# Fitting a two-helix minibinder to a DUF4440 protein

The target is a DUF4440 domain-containing protein from Rhodobacterales: MSAPTPEDFHRRFAALWAARDAEALSELLAQDATMLTLTGLWCEGRKEILAALKAELSGAFARSRLVTGKTDLRPLGPGATLVHQRFVLSGLVDAEGRDAGRIGAVLTAVLLARKAGSDAVTLHFTVVEG

The starting binder has 65 residues: MSESFREIAEKLEKQFEKSMDKMEELIERVVGGDPEEREELEKILEEMREQFPKQIEFLIKRFER

Predicted complex (target, then binder):
Amino acid sequence: MSAPTPEDFHRRFAALWAARDAEALSELLAQDATMLTLTGLWCEGRKEILAALKAELSGAFARSRLVTGKTDLRPLGPGATLVHQRFVLSGLVDAEGRDAGRIGAVLTAVLLARKAGSDAVTLHFTVVEG
Amino acid sequence: MSESFREIAEKLEKQFEKSMDKMEELIERVVGGDPEEREELEKILEEMREQFPKQIEFLIKRFER
Repeated sequence: MSAPTPEDFHRRFAALWAARDAEALSELLAQDATMLTLTGLWCEGRKEILAALKAELSGAFARSRLVTGKTDLRPLGPGATLVHQRFVLSGLVDAEGRDAGRIGAVLTAVLLARKAGSDAVTLHFTVVEG
Repeated sequence: MSESFREIAEKLEKQFEKSMDKMEELIERVVGGDPEEREELEKILEEMREQFPKQIEFLIKRFER
């Protein structure tokens, strides 16, 4: 899959999250990337990232969607960008399977330029409240 | 073996710290000497750290049932 531009990264991530495409999501990150997932799991390397995403998208967040909020792109230097993206995480369910509404989430990633687009070398993905 | 509330919180804290350390490492390696850009990035990192206790509380509540 071709890599997105830094400006498009958050849209691609949200679309693939909605599609439950853990493999394509993992390919947004470099082979040796690191990630902190929404459930607080630290992953090293694309293999661990893929396994964690599969678990989250088939379990706790199986019906969730990421609604785009504020996008903040910051240049770090030649060929490097920090993305600080706010989302509304909707489609949450409680332990009884009932609608639990929505909550904030934040994605912060360092993207490095590739020949076409970019990939993330680290991604910090957390829920936020209040 | 069941984990206590404290053990779960400590595990999450260690995971968060690994991620913050990596983020800071990468930012420091690639950011030039521009003081204004560094200040803005440090604000983002500080906001992430300030949300950490609430994130742990949320995760434990959600997954402890």

The site is a stretch of target strands and neighboring loops. Binder helix 1 runs from target G40 and W42, past H124, to L76. Helix 2 returns by way of target R74 and H84 toward T126 and V127. Below, target residues are always labelled as such, and all others are the binder's.

Every structure and every effect on binding here is a computed prediction, not a measurement. Each design is built from and compared with the current lead, initially the starting binder.

## The loops and the two helices

Q: Can the G32K, R65K design out-bind the current lead?

A: No, it is predicted to tie, so neither substitution is kept. Loop position 32 only grazes target L76 as glycine or lysine, and position 65 makes no lasting contact either way.

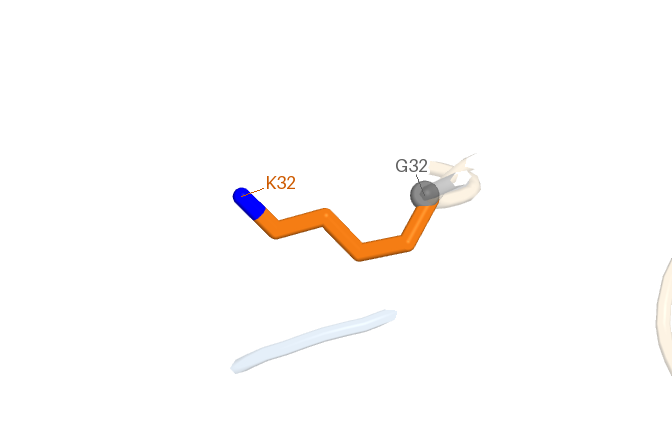
G32K, with no target residue near enough to draw; close-ups show old side chains in gray, new ones in orange and target residues in blue. In every panel, a dashed line is a polar contact in that particular model; a bond that most other predictions lack is treated as absent in the text.

Q: What is your verdict on K22R, V30A and Q55F: a help, a hindrance, or neither?

A: Neither, really, in the prediction, and the lead stays. Arginine 22 lies against target W42 as lysine does. Alanine 30 keeps target L76 but loses target A80, while phenylalanine 55 reaches beyond target T126 to target L38, G40 and V127. Nearby, E47 and Q51 gain hydrogen bonds to target H84 and T126, respectively. Added contacts need not make a better design.

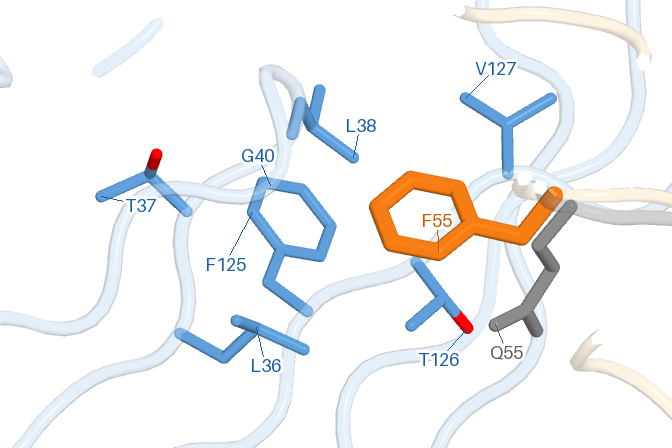
Q55F among target L38, G40, T126 and V127.

Q: M20S, L41F and Q55L: good idea or bad idea for binding?

A: Bad idea; predicted binding drops sharply. In the lead, M20 meets target H124, L41 nestles among target R74, L76 and L82, and Q55 touches target T126. Serine may leave a gap, or phenylalanine may crowd its patch, but the variant has no reliable placement to check this against.

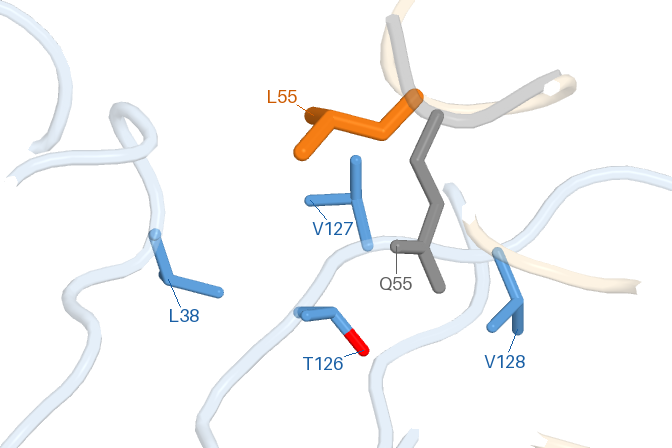
Q55L overlaid on the earlier design's pose, near target L38, T126, V127 and V128.

Q: Do K18M, I44L and E47Y reduce the binder's affinity?

A: Yes, computed affinity falls steeply. The lead rests K18 on target W42 and I44 on target R74 and H84, while E47 forms a salt bridge with target R86. Tyrosine cannot supply that negative charge, which is one possible cause, though the new binding position is uncertain.

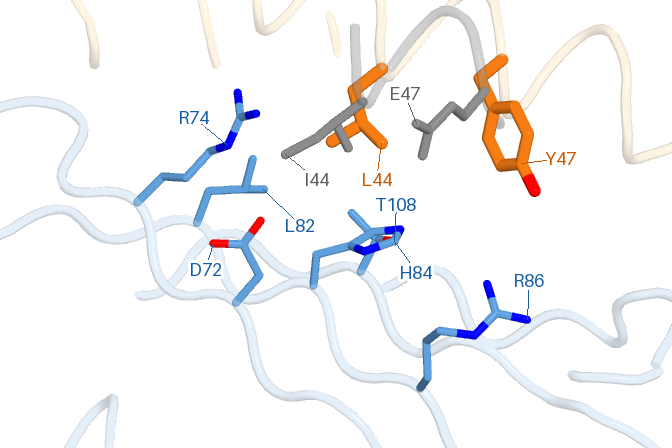
I44L and E47Y with target R74, L82, H84 and R86.

Q: Can a design with S19K, L26A and E40R beat the current lead?

A: No, it is predicted to fall far short, with no dependable pose. The small S19 sits against target L36 and W42 and hydrogen-bonds to target H124, where lysine may not fit. L26 contacts target V121 and T122. E40 pairs with target R74, so arginine there would probably turn attraction into repulsion.

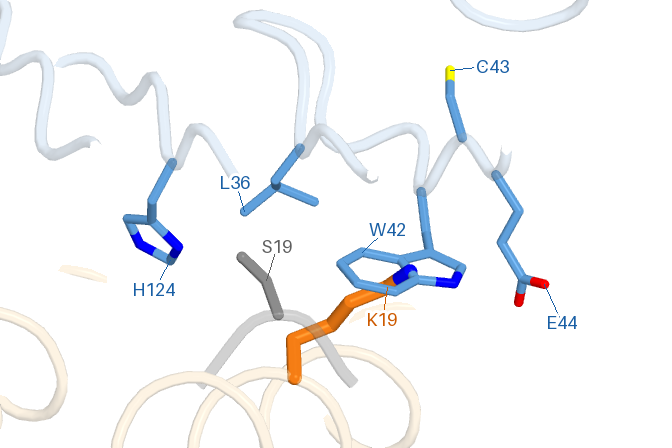
S19K overlaid on the earlier design's pose, beside target L36, W42 and H124.

Q: Are L12E and Q55N a help, a hindrance, or neither?

A: A major hindrance to predicted binding. L12 covers target G40, and glutamate would bring charge to what is a nonpolar contact. Asparagine keeps the amide of Q55 but has less reach toward target T126. Without a trustworthy model of this complex, either could be responsible.

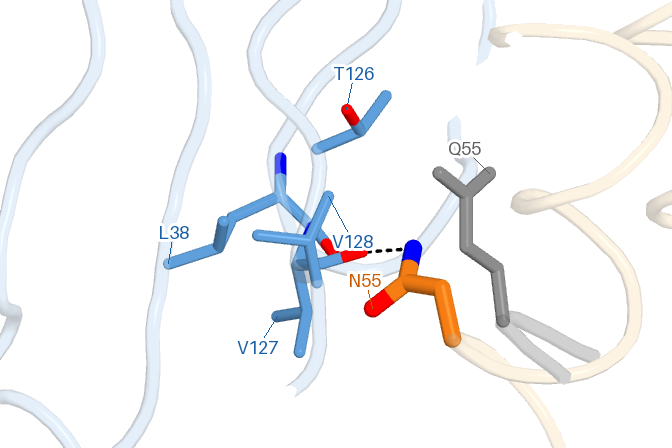
Q55N near target L38, T126, V127 and V128.

Q: How about I27L, M48F and Q55A: good idea or bad?

A: Bad idea; modelled binding is much weaker, and the placement is uncertain. In the lead, I27 touches target L82, M48 lies across target T108 and H124, and Q55 meets target T126. A rigid ring may fit poorly where flexible methionine sits, though the other substitutions also alter contacting side chains.

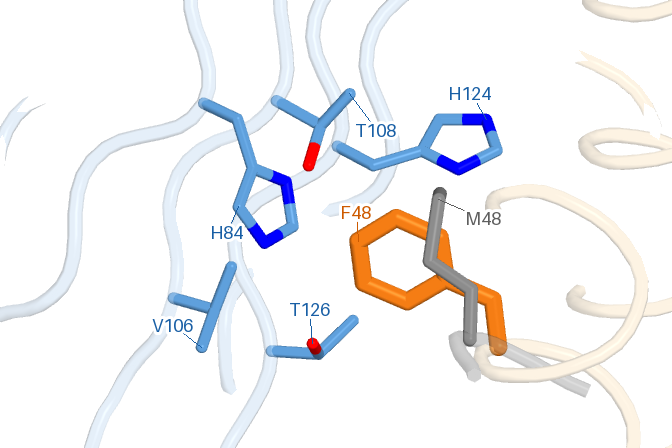
M48F with target H84, T108 and H124.

## Around target L76

Q: Do V30D and E37I weaken binding?

A: Yes, expected affinity decreases greatly, and no clear pose emerges. V30 sits on the nonpolar target residues L76 and A80, whereas E37 only skims target R74 and P75. The cost of burying aspartate's charge seems the likelier explanation.

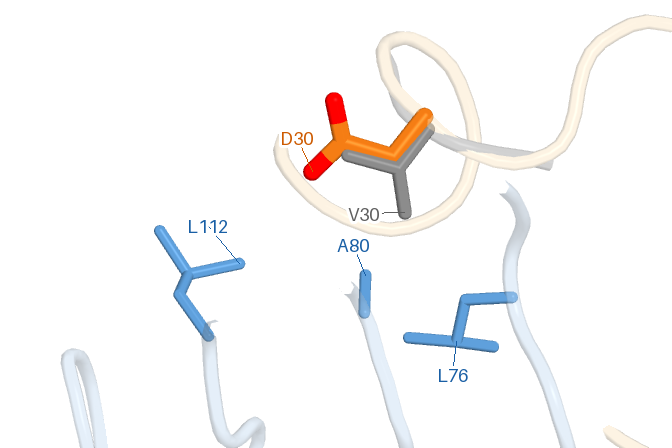
V30D facing target L76, A80 and L112.

Q: Can the L26A, V30A design out-bind the current lead?

A: Yes, it is predicted to, and both substitutions carry forward. Position 26 trades target V121 and T122 for target V110, while position 30 keeps target L76 and releases target A80. Farther off, Q51 gains contact with target V106 and a hydrogen bond to target T126, K54 reaches target V128, and F63 loses target A60.

Smaller side chains may let the helices settle differently. Notice that L26A also appears alongside S19K and E40R above: a poor combination does not condemn all its parts.

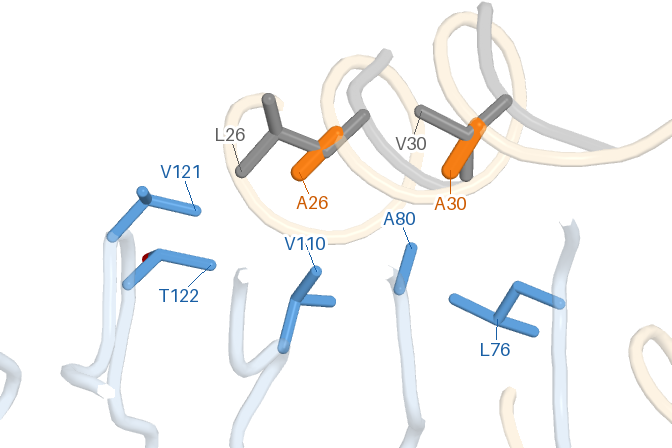
L26A and V30A with target L76, A80, V110, V121 and T122.

## Around target W42, H124 and V127

Q: Your verdict on K22M and Q55M: help, hindrance, or neither?

A: Neither; computed binding holds about steady, and the lead is unchanged. Methionine 22 keeps lysine's contacts with target T34 and W42 and adds target T122. In this lead, Q55 hydrogen-bonds to the backbone of target L38 and V127, whereas methionine only brushes that area. Gains and losses may cancel.

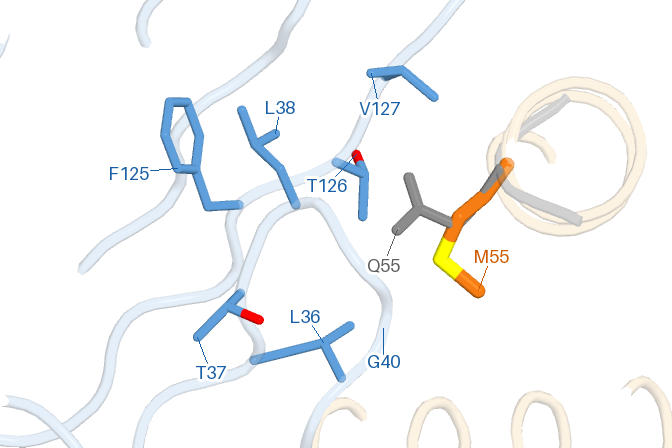
Q55M beside target L36, G40, T126 and V127.

Q: M48V with R65S: good idea or bad idea?

A: Bad idea; predicted affinity plunges. The shorter valine keeps target H124 but loses target T108, and Q55 loses its hydrogen bonds to the target backbone. Position 65 has no stable contact before or after, which points to M48V. Together with the M48F design, this suggests that methionine's length and flexibility both matter.

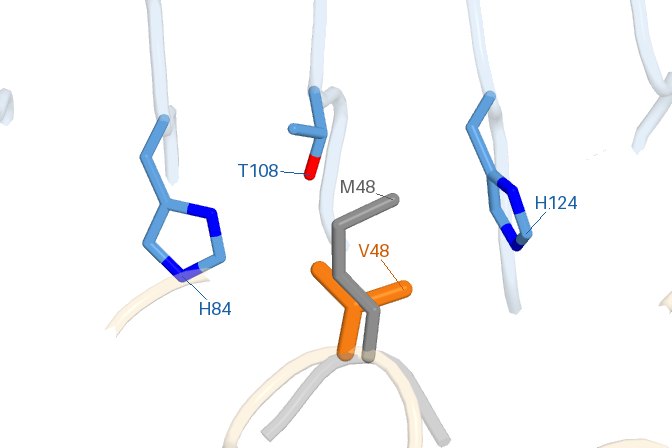
M48V with target H84, T108 and H124.

Q: Do S19D, G32V and Q55S lower affinity?

A: Yes, by a wide margin in the prediction, leaving no reliable pose. Aspartate would put charge beside target L36 and W42, where S19 bonds to target H124. Valine may restrict the loop at G32, which scarcely meets target L76, and serine may be too short for the backbone hydrogen bonds that Q55 makes.

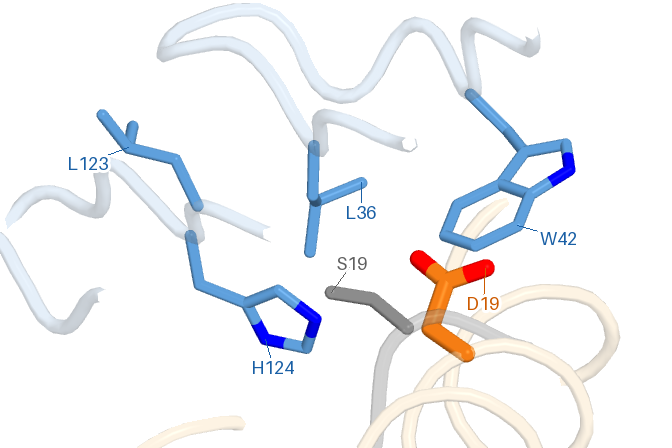
S19D among target L36, W42 and H124.

Q: Can S19M and F58Y together outdo the current lead?

A: No, predicted binding falls far short, and the pose is unresolved. Methionine adds bulk and removes the hydroxyl that bonds to target H124. Tyrosine adds a hydroxyl where F58 meets the nonpolar target residues F61, I103 and V127. Every design replacing S19 fares badly, suggesting a tight site, although each carries other substitutions.

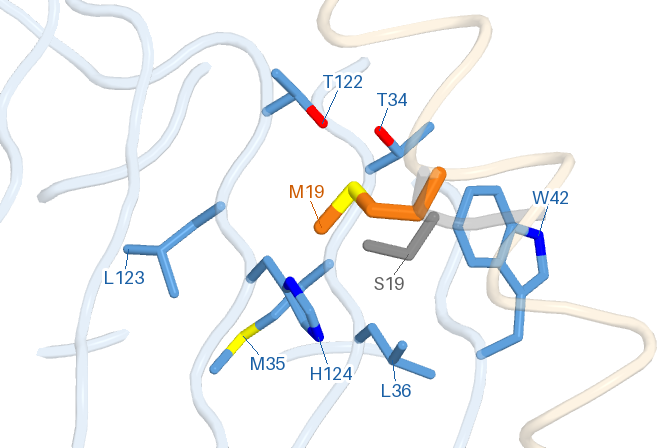
S19M with target T34, L36, W42 and H124.

Q: Would you call F16D and K22R a help, a hindrance, or neither?

A: A large hindrance to modelled binding, with no convincing placement. In the lead, F16 leans on target H124, and K22 on target T34 and W42. Since K22R is part of an earlier tie, suspicion falls on exchanging the aromatic ring for a small, charged aspartate.

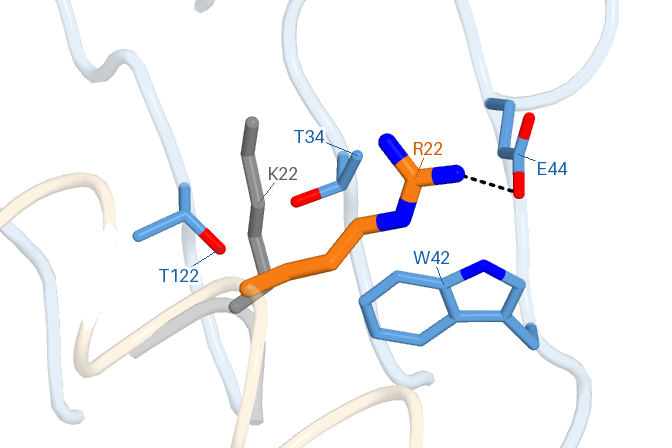
K22R near target T34, W42, E44 and T122.

Q: Q15V, A26V and E37L: good idea or bad idea for binding?

A: Good idea; predicted affinity rises, and this becomes the current lead. Valine 15 gives up a hydrogen bond to the backbone of target W42 but still touches that residue and adds target L36. Valine 26 keeps target V110 and regains target V121 and T122. Leucine 37 rests on target L76, which glutamate only grazes.

Elsewhere, F16 shifts from target H124 to target L36, F52 picks up target H124, and M48 replaces I44 against target H84. Better nonpolar coverage plausibly explains the gain, but no single substitution can claim it.

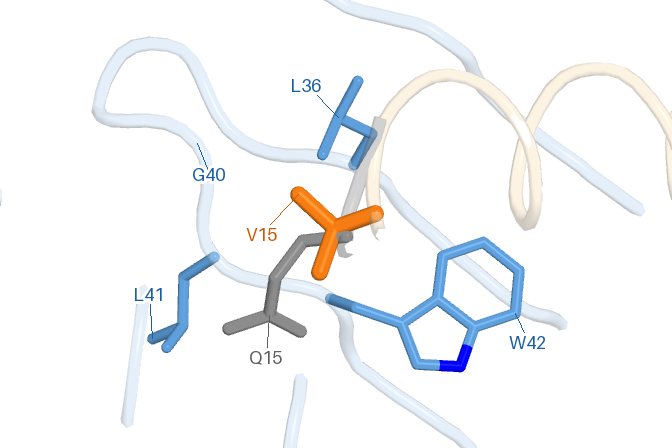
Q15V beside target L36, G40 and W42.

Q: Do Q51N and Q55L reduce the binder's affinity?

A: Yes, computed affinity decreases, so neither is kept. Q51 has no lasting contact in this lead, while asparagine touches target V128. Position 55 moves from target V128 to target V127. Several recent contacts also reverse: V15 loses target L36, M48 loses target H84, and F52 yields target H124 to F16. That wider shift may matter, as the local contacts alone do not explain the drop.

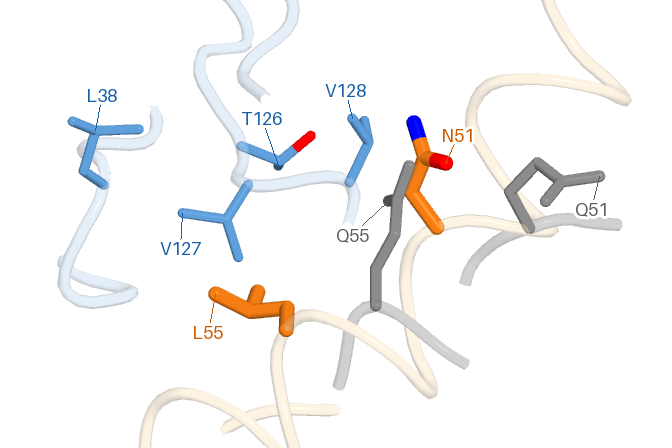
Q55L and Q51N with target L38, T126, V127 and V128.

## The whole interface

The best design overall carries Q15V, L26V, V30A and E37L relative to the start: MSESFREIAEKLEKVFEKSMDKMEEVIERAVGGDPELREELEKILEEMREQFPKQIEFLIKRFER

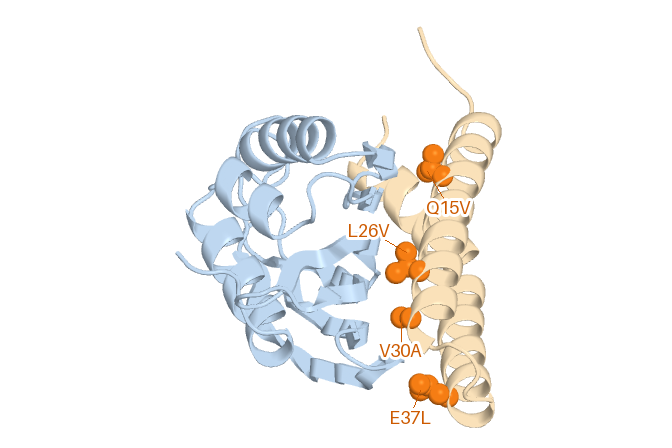
The final complex, with the target pale blue, the binder pale orange and side chains that differ from the start as orange spheres.

The predictions favor a largely nonpolar binder face with carefully sized side chains. At its center, they favor a small S19 bonding to target H124, an aromatic F16 against target L36 and T126, and a flexible M48 across target H84, T108 and H124. Modest hydrophobic residues suit the flanks: V15 on target L36 and W42, V26 on target V110, V121 and T122, and A30 and L37 on target L76. The best design also retains the salt bridge from E40 to target R74, and F58 against target I103 and V127.

The predictions argue against charge at binder positions 12, 16, 19 and 30, extra bulk at 19, a ring or a short branched residue at 48, and charge reversal at 40. No design replacing Q55 improves on its lead. Because all these substitutions come in groups, each preference remains an inference about what this target wants.